Interviewer: Which surface of the target does the binder cover?

Designer: A patch of loops, with adjoining helices and strands, on a WbqC family protein from Pseudomonas. Every structure and binding effect we discuss is inferred by computation, not measured.

Interviewer: The target sequence is: MSQALTLKVCAPATDQQRRIALMQPYLLPYLGYFQLIAAVDCFVIYDNVQFIKNGWIERNRYLLGQEPKWFRVSLTKGSHTEQIMEKRIAETFDPGDILNKLSFAYRRAPHAPRMLAWLEALLVEPASSIAELNERILRACCSLIGLQTPIIRSSDLSICSDSRAQGRVLEVVQACAGTRYLNPFNGAHLYQAEAFQQAGICLELLKATLPDYRQGDGEQPFVPGLSILDALMYNDAQVVGAWAKQGEIVRA

The starting binder, a nanobody numbered sequentially along its chain, is: EVQLVESGGGLVQPGGSLTLSCAASGFTFSGNRTAWYRQAPGKKRELVAFIDMFDITEYMDSVKGRFTISRDNAKNSVYLQMNSLRAEDTAVYYCAAYFHDFGERSWGQGTLVTVSS

Backbone model:
Amino acid sequence: MSQALTLKVCAPATDQQRRIALMQPYLLPYLGYFQLIAAVDCFVIYDNVQFIKNGWIERNRYLLGQEPKWFRVSLTKGSHTEQIMEKRIAETFDPGDILNKLSFAYRRAPHAPRMLAWLEALLVEPASSIAELNERILRACCSLIGLQTPIIRSSDLSICSDSRAQGRVLEVVQACAGTRYLNPFNGAHLYQAEAFQQAGICLELLKATLPDYRQGDGEQPFVPGLSILDALMYNDAQVVGAWAKQGEIVRA
Amino acid sequence: EVQLVESGGGLVQPGGSLTLSCAASGFTFSGNRTAWYRQAPGKKRELVAFIDMFDITEYMDSVKGRFTISRDNAKNSVYLQMNSLRAEDTAVYYCAAYFHDFGERSWGQGTLVTVSS
């Protein structure tokens, strides 16, 4: 028989359903990243893939006036084949470079003193790699805003294949005993729902719900696409935590 | 399968203008980060401009004010408008799509821009 089966999206929710997300370890990522963390039963840090410069791993954005600007952790030079977990922080990296930029940009923000002290404590502690630093900061953000989702590293999973792309994602979800895989909505075109269904995994998409909170003096249009630090500079951590629990999960 | 096709390169005199195009199949530029890179002979590929999911753009310093990246969602295309071209802009220009979910980047074949008298 050669009839195509009608694809069955996800089984109805049960106590045994386990939702997994997999993301590279971004530096102080935007609020939507935390919406993904909040929505899953286990969040996997994808640290054993190639490091690509000028993404979101070693840098992120803050707001100076009306202009998005970068802050950056300096990294060692190395092979272009290095994985994120292997990428080391340069000895020349000065946390003051980040902290001074943020102190000036957010000098009138109500939560800046607390957030600068919090960030300083995280940046001055030595880390063996950018992945370790980013994991530390991700966990600290989650604690600050009240997210308790378990976080693990993909490099700690026992995956022996050399699979890539969608195949690797499926293996990670299976290694976590996952039955649902939640991906950001704007990555949907990368995946074939049929392949997930064949593996017994429901592919789901998160539509981020990103508030236009007051920035600066509140008189100018909202500037999106910034580090969660921007939100935390202007809003109580509990409010940001409530926003992190928003978002709409849709079937792929 | 993702395919990116650059076009619009050519020979142009200093001070001239060109518009590069990147068309995609199997990938959607709307709501995603894309970039233009370039590679001069004997040099490493370097980031020229990018546009992210929020339409925030960034440019390398030497092209600011001369180059403009843009996106046309209806045509699923990304453009690089290059004005006031200089000899040092001579390079093969590449469109890049970021697959951060997979830890990969996909490239087009490149389009040659030559700025010469």

In the first round, what does R33Q/R105T do to affinity?

Designer: It greatly raises predicted affinity. The starting binder cannot be placed reliably on the target. Now Gln33 in CDR1 hydrogen-bonds to the backbone of target Lys53 and Asn54, and Thr105 in CDR3 bonds to target Gln50. Both may anchor the binder on this loop. This becomes the parent, the best design so far, on which we build.

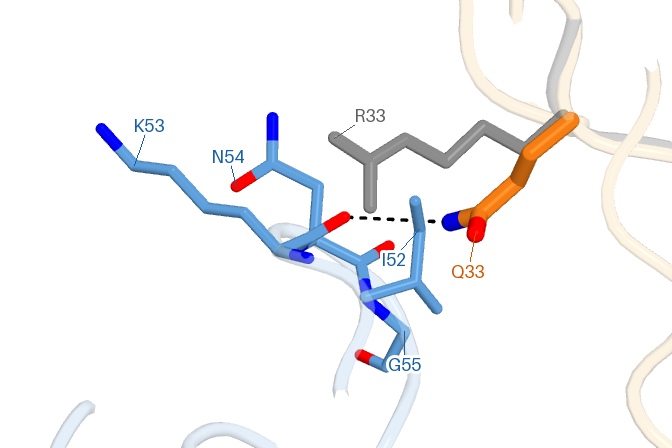
R33Q near target Ile52 to Gly55, with the old binder overlaid on the new pose (old side chain gray, new orange, target blue). The close-ups each come from a single predicted structure, whose polar contacts are dashed; only those that persist from model to model count as bonds in the text.

Interviewer: Does D52L/Y98F/D101E leave the target bound more firmly?

Designer: No, far less firmly in the prediction, with no reliable placement. In the parent, Asp52 forms a salt bridge with target Arg59, Tyr98 hydrogen-bonds to target Gln24 and Gln50, and Asp101 to target Asn183 and Tyr191. Removing a charge and a hydroxyl while lengthening an acid plausibly disrupts these pairings.

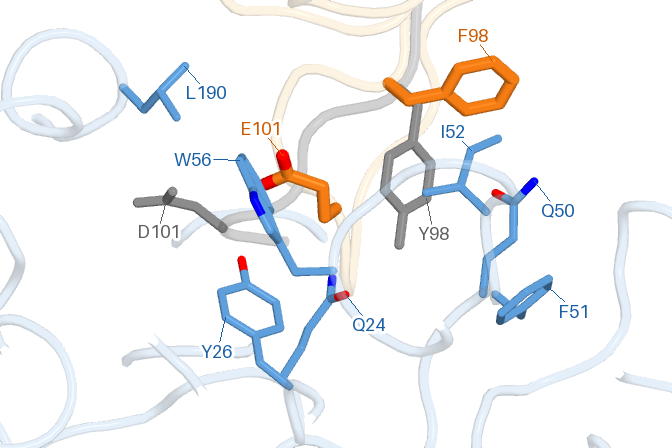
D101E and Y98F overlaid on the earlier pose, near target Gln24, Gln50 and Leu190.

Interviewer: Does T28P/Q33R/H100A leave affinity intact?

Designer: Predicted affinity actually increases, and all three carry forward. Pro28 gains a contact with target His189. Arg33 keeps the backbone bonds and lays its long side chain against target Ile52. Ala100 gives up histidine's contact with target Trp56 but retains the backbone bond to target Gln24. The added packing may outweigh that loss and the loss of binder Glu58's bond to target Asn54.

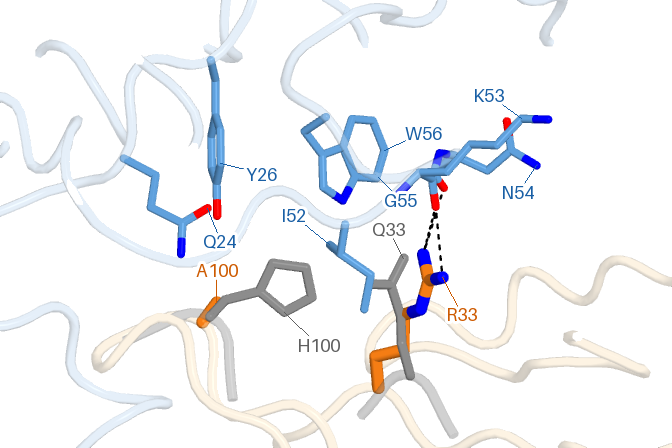
Q33R and H100A near target Gln24, Ile52 and Trp56.

Interviewer: Is F29V/M53R expected to enhance or reduce affinity?

Designer: It is expected to enhance it, making this the new parent. The contacts explain little. Neither residue at binder position 29 touches the target steadily, and Arg53 only grazes target Asn186, where methionine has no lasting contact. Binder Glu58 does regain its bond to target Asn54.

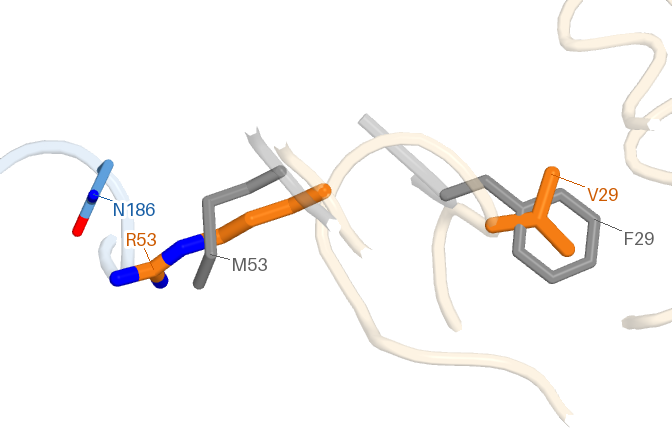
M53R and F29V, with target Asn186.

Interviewer: With R53F/F102W/E104V, does the binder become less sticky?

Designer: Yes, much less, as modelled. Phe53 reaches target Trp56, while Trp102 gains a hydrogen bond to target Tyr191 but loses target Val169. Valine cannot replace Glu104's salt bridge to target Arg164 or its bond to the backbone of target Ala165. That may be the main cost, though other contacts shift too. The parent stays.

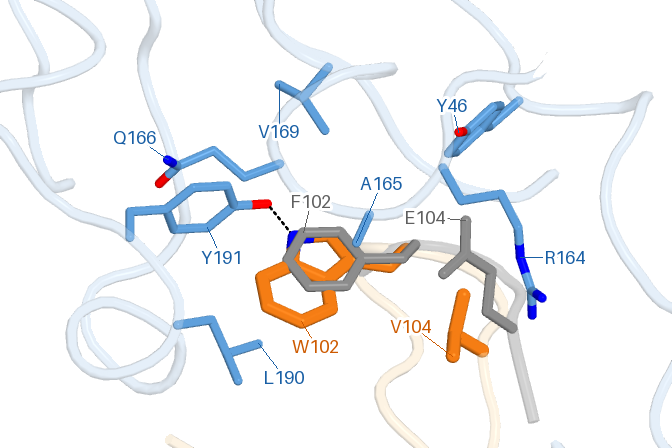
F102W and E104V near target Arg164, Ala165, Val169 and Tyr191.

Interviewer: What does P28T/D101L do to affinity?

Designer: It reduces predicted affinity. Thr28 still rests against target His189 and adds a backbone bond. Leu101 fits against target Asn183 and Tyr191 but cannot hydrogen-bond to them as aspartate does, suggesting that packing alone is a poor substitute.

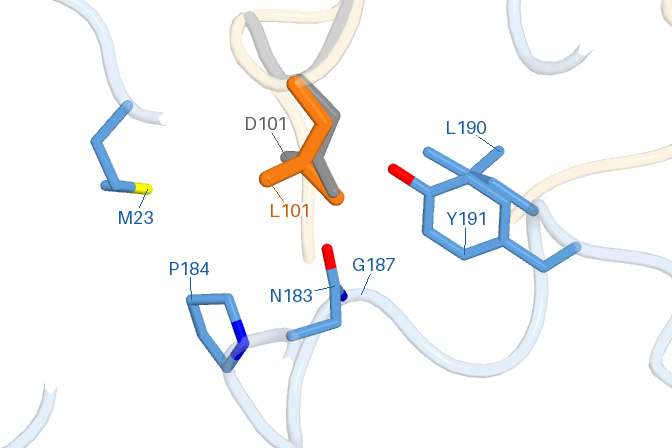
D101L near target Asn183, Gly187 and Tyr191.

Interviewer: Does D101G/T105D hold the target more firmly than the parent?

Designer: No, the computed hold is far weaker. Asp105 preserves threonine's bond to target Gln50, but Gly101 has no side chain to bond with target Asn183 and Tyr191, and may loosen CDR3. Binder Glu58 also loses its bond to target Asn54.

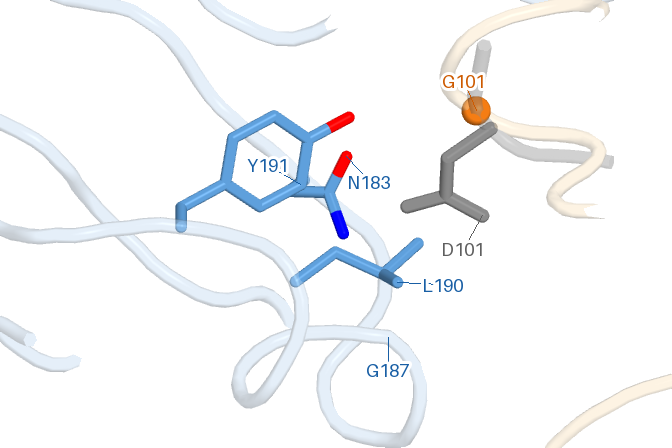
D101G near target Asn183, Leu190 and Tyr191.

Interviewer: Is affinity intact after Y98K/F102L?

Designer: No, predicted affinity drops sharply, and the binding position becomes uncertain. The parent's Tyr98 lies against target Ile52 while making its hydrogen bonds, and Phe102 nestles among target Ala165, Gln166, Val169, Leu190 and Tyr191. A flexible, charged lysine and a smaller leucine probably cannot stand in for those rings.

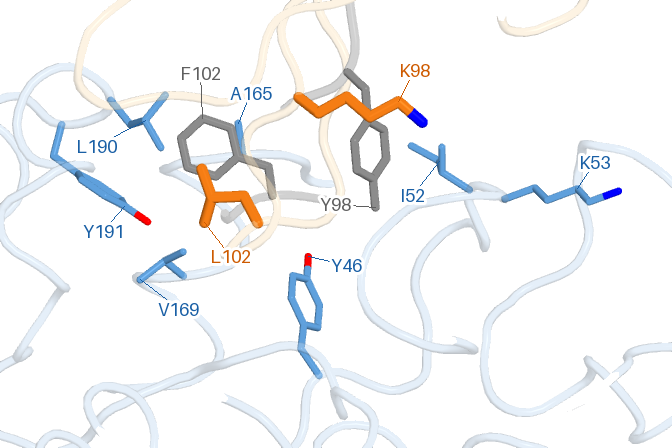
F102L and Y98K near target Ile52, Val169, Leu190 and Tyr191.

Interviewer: Should D101G/T105Y enhance affinity or reduce it?

Designer: It is expected to reduce it greatly. Gly101 again forfeits aspartate's bonds. Tyr105 trades the bond to target Gln50 for packing against target Ile52, and binder Gly103 loses its backbone bond to that same glutamine. CDR3 thus seems to slip at two anchor points.

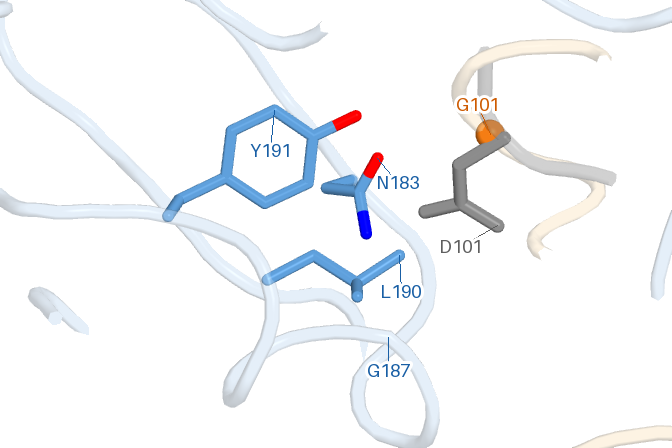
D101G beside target Asn183, Gly187 and Tyr191.

Interviewer: Does R33G/I56L make the binder less sticky?

Designer: Yes, far less in the prediction. Gly33 loses arginine's hold on target Ile52, Lys53 and Asn54. Binder residue 56 moves from target Trp56 and Trp70 to target Arg61 and Pro68, while binder Phe50, Phe54 and Glu58 each lose a contact. CDR2 appears to shift, and its new contacts evidently fail to compensate.

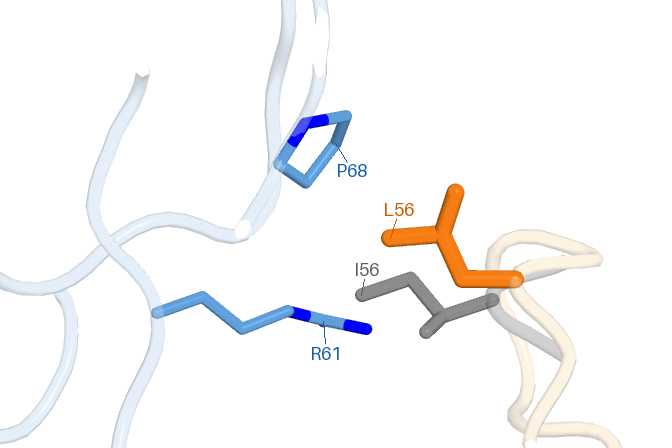
I56L near target Arg61 and Pro68, with the old binder overlaid on the new pose.

Interviewer: How does R53K/D101E/F102W affect affinity?

Designer: It lowers computed affinity. Lys53 makes no steady contact. Glu101 keeps the bond to target Asn183 but loses target Tyr191, which bonds to Trp102 instead, and that larger ring again misses target Val169. Each mutation is conservative, so exact size may matter here.

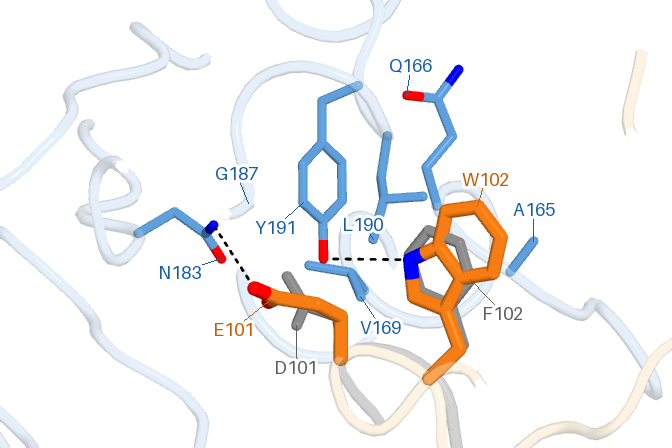
F102W and D101E near target Val169, Asn183 and Tyr191.

Interviewer: Is the target bound more firmly with E58D/D101N?

Designer: No, less firmly, as modelled. The shorter Asp58 loses glutamate's salt bridge to target Arg59 and its bond to target Asn54. Asn101 keeps aspartate's contacts. That points toward lost reach at position 58, although the missing charge at 101 could contribute.

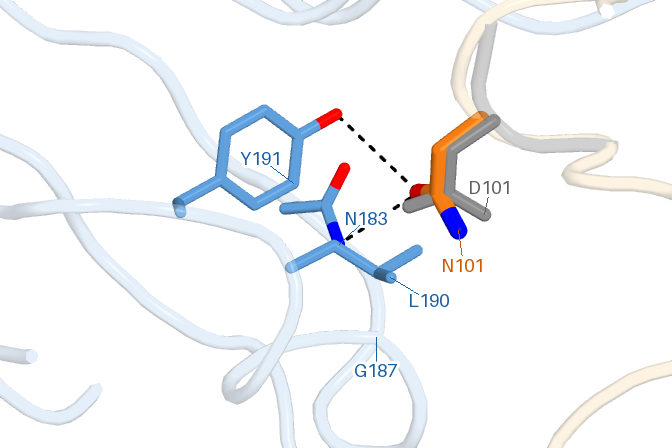
D101N near target Asn183, Leu190 and Tyr191.

Interviewer: Does R53M/D101G preserve affinity?

Designer: No, predicted affinity drops. Met53 gives up only a glancing contact with target Asn186, so Gly101's missing hydrogen bonds are the likelier cause. The fall is smaller than in the other D101G rounds, hinting that their mutations at 105 add a cost.

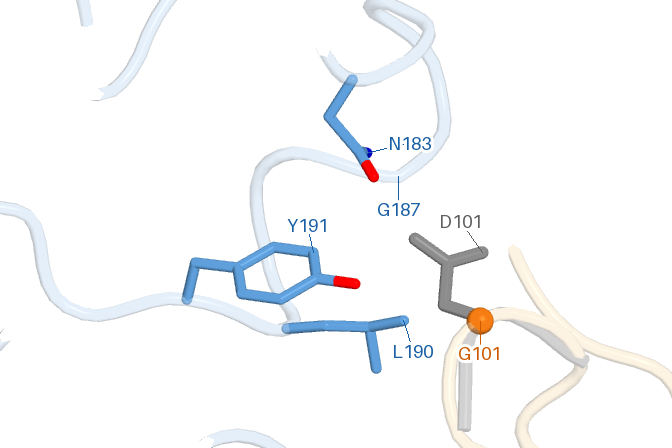
D101G with target Asn183, Gly187, Leu190 and Tyr191.

Interviewer: Is F50L/E104V/T105H expected to enhance or reduce affinity?

Designer: A large reduction is expected. Leu50 only brushes target Asn54, where phenylalanine packs. Val104 loses the salt bridge to target Arg164, and His105 the bond to target Gln50. Binder Tyr98 and Gly103 also let go of that glutamine's backbone, suggesting a disturbance across CDR3.

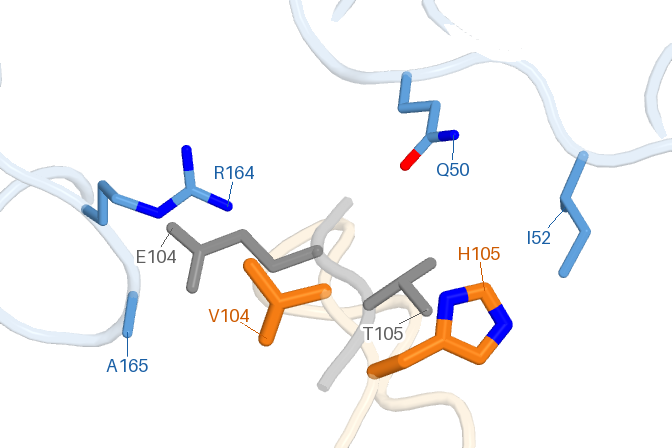
E104V and T105H near target Gln50, Ile52, Arg164 and Ala165.

Interviewer: Which design comes out best overall?

Designer: The parent from round four, predicted to bind far better than the start. It carries T28P/F29V/M53R/H100A/R105T, with Arg33 restored.

Its sequence is: EVQLVESGGGLVQPGGSLTLSCAASGFPVSGNRTAWYRQAPGKKRELVAFIDRFDITEYMDSVKGRFTISRDNAKNSVYLQMNSLRAEDTAVYYCAAYFADFGETSWGQGTLVTVSS

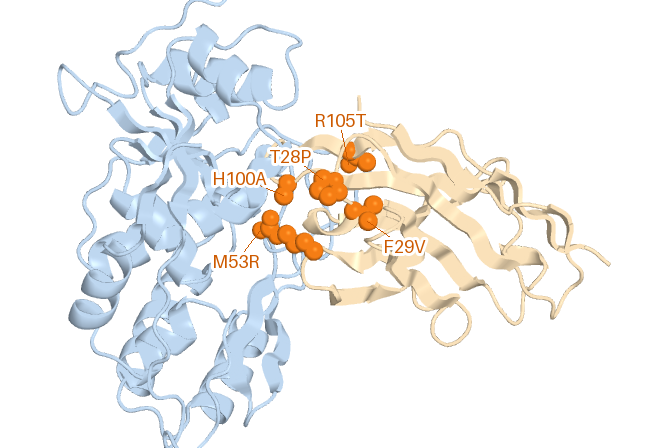
The whole final complex, target pale blue and binder pale orange, with side chains that differ from the start as orange spheres.

Interviewer: What does this target want from a binder?

Designer: No round changes just one residue, so individual roles are inferred. The predictions favor a CDR3 combining aromatic packing with well-placed polar groups: Tyr98 at target Gln24, Gln50 and Ile52, Phe102 against target Val169, Leu190 and Tyr191, a short Asp101 bonding to target Asn183 and Tyr191, Glu104 paired with target Arg164, and a small, polar Thr105 at target Gln50.

Elsewhere they favor Pro28 against target His189, Arg33 along the target's Ile52 to Asn54 loop, a long Glu58 reaching target Arg59, and hydrophobic Phe50, Phe54 and Ile56 over target Asn54, Trp56 and Trp70. They disfavor combinations that remove or resize the binder's interface acids, replace its rings at 98 or 102, put bulk at 105, or strip 33 or 101 down to glycine.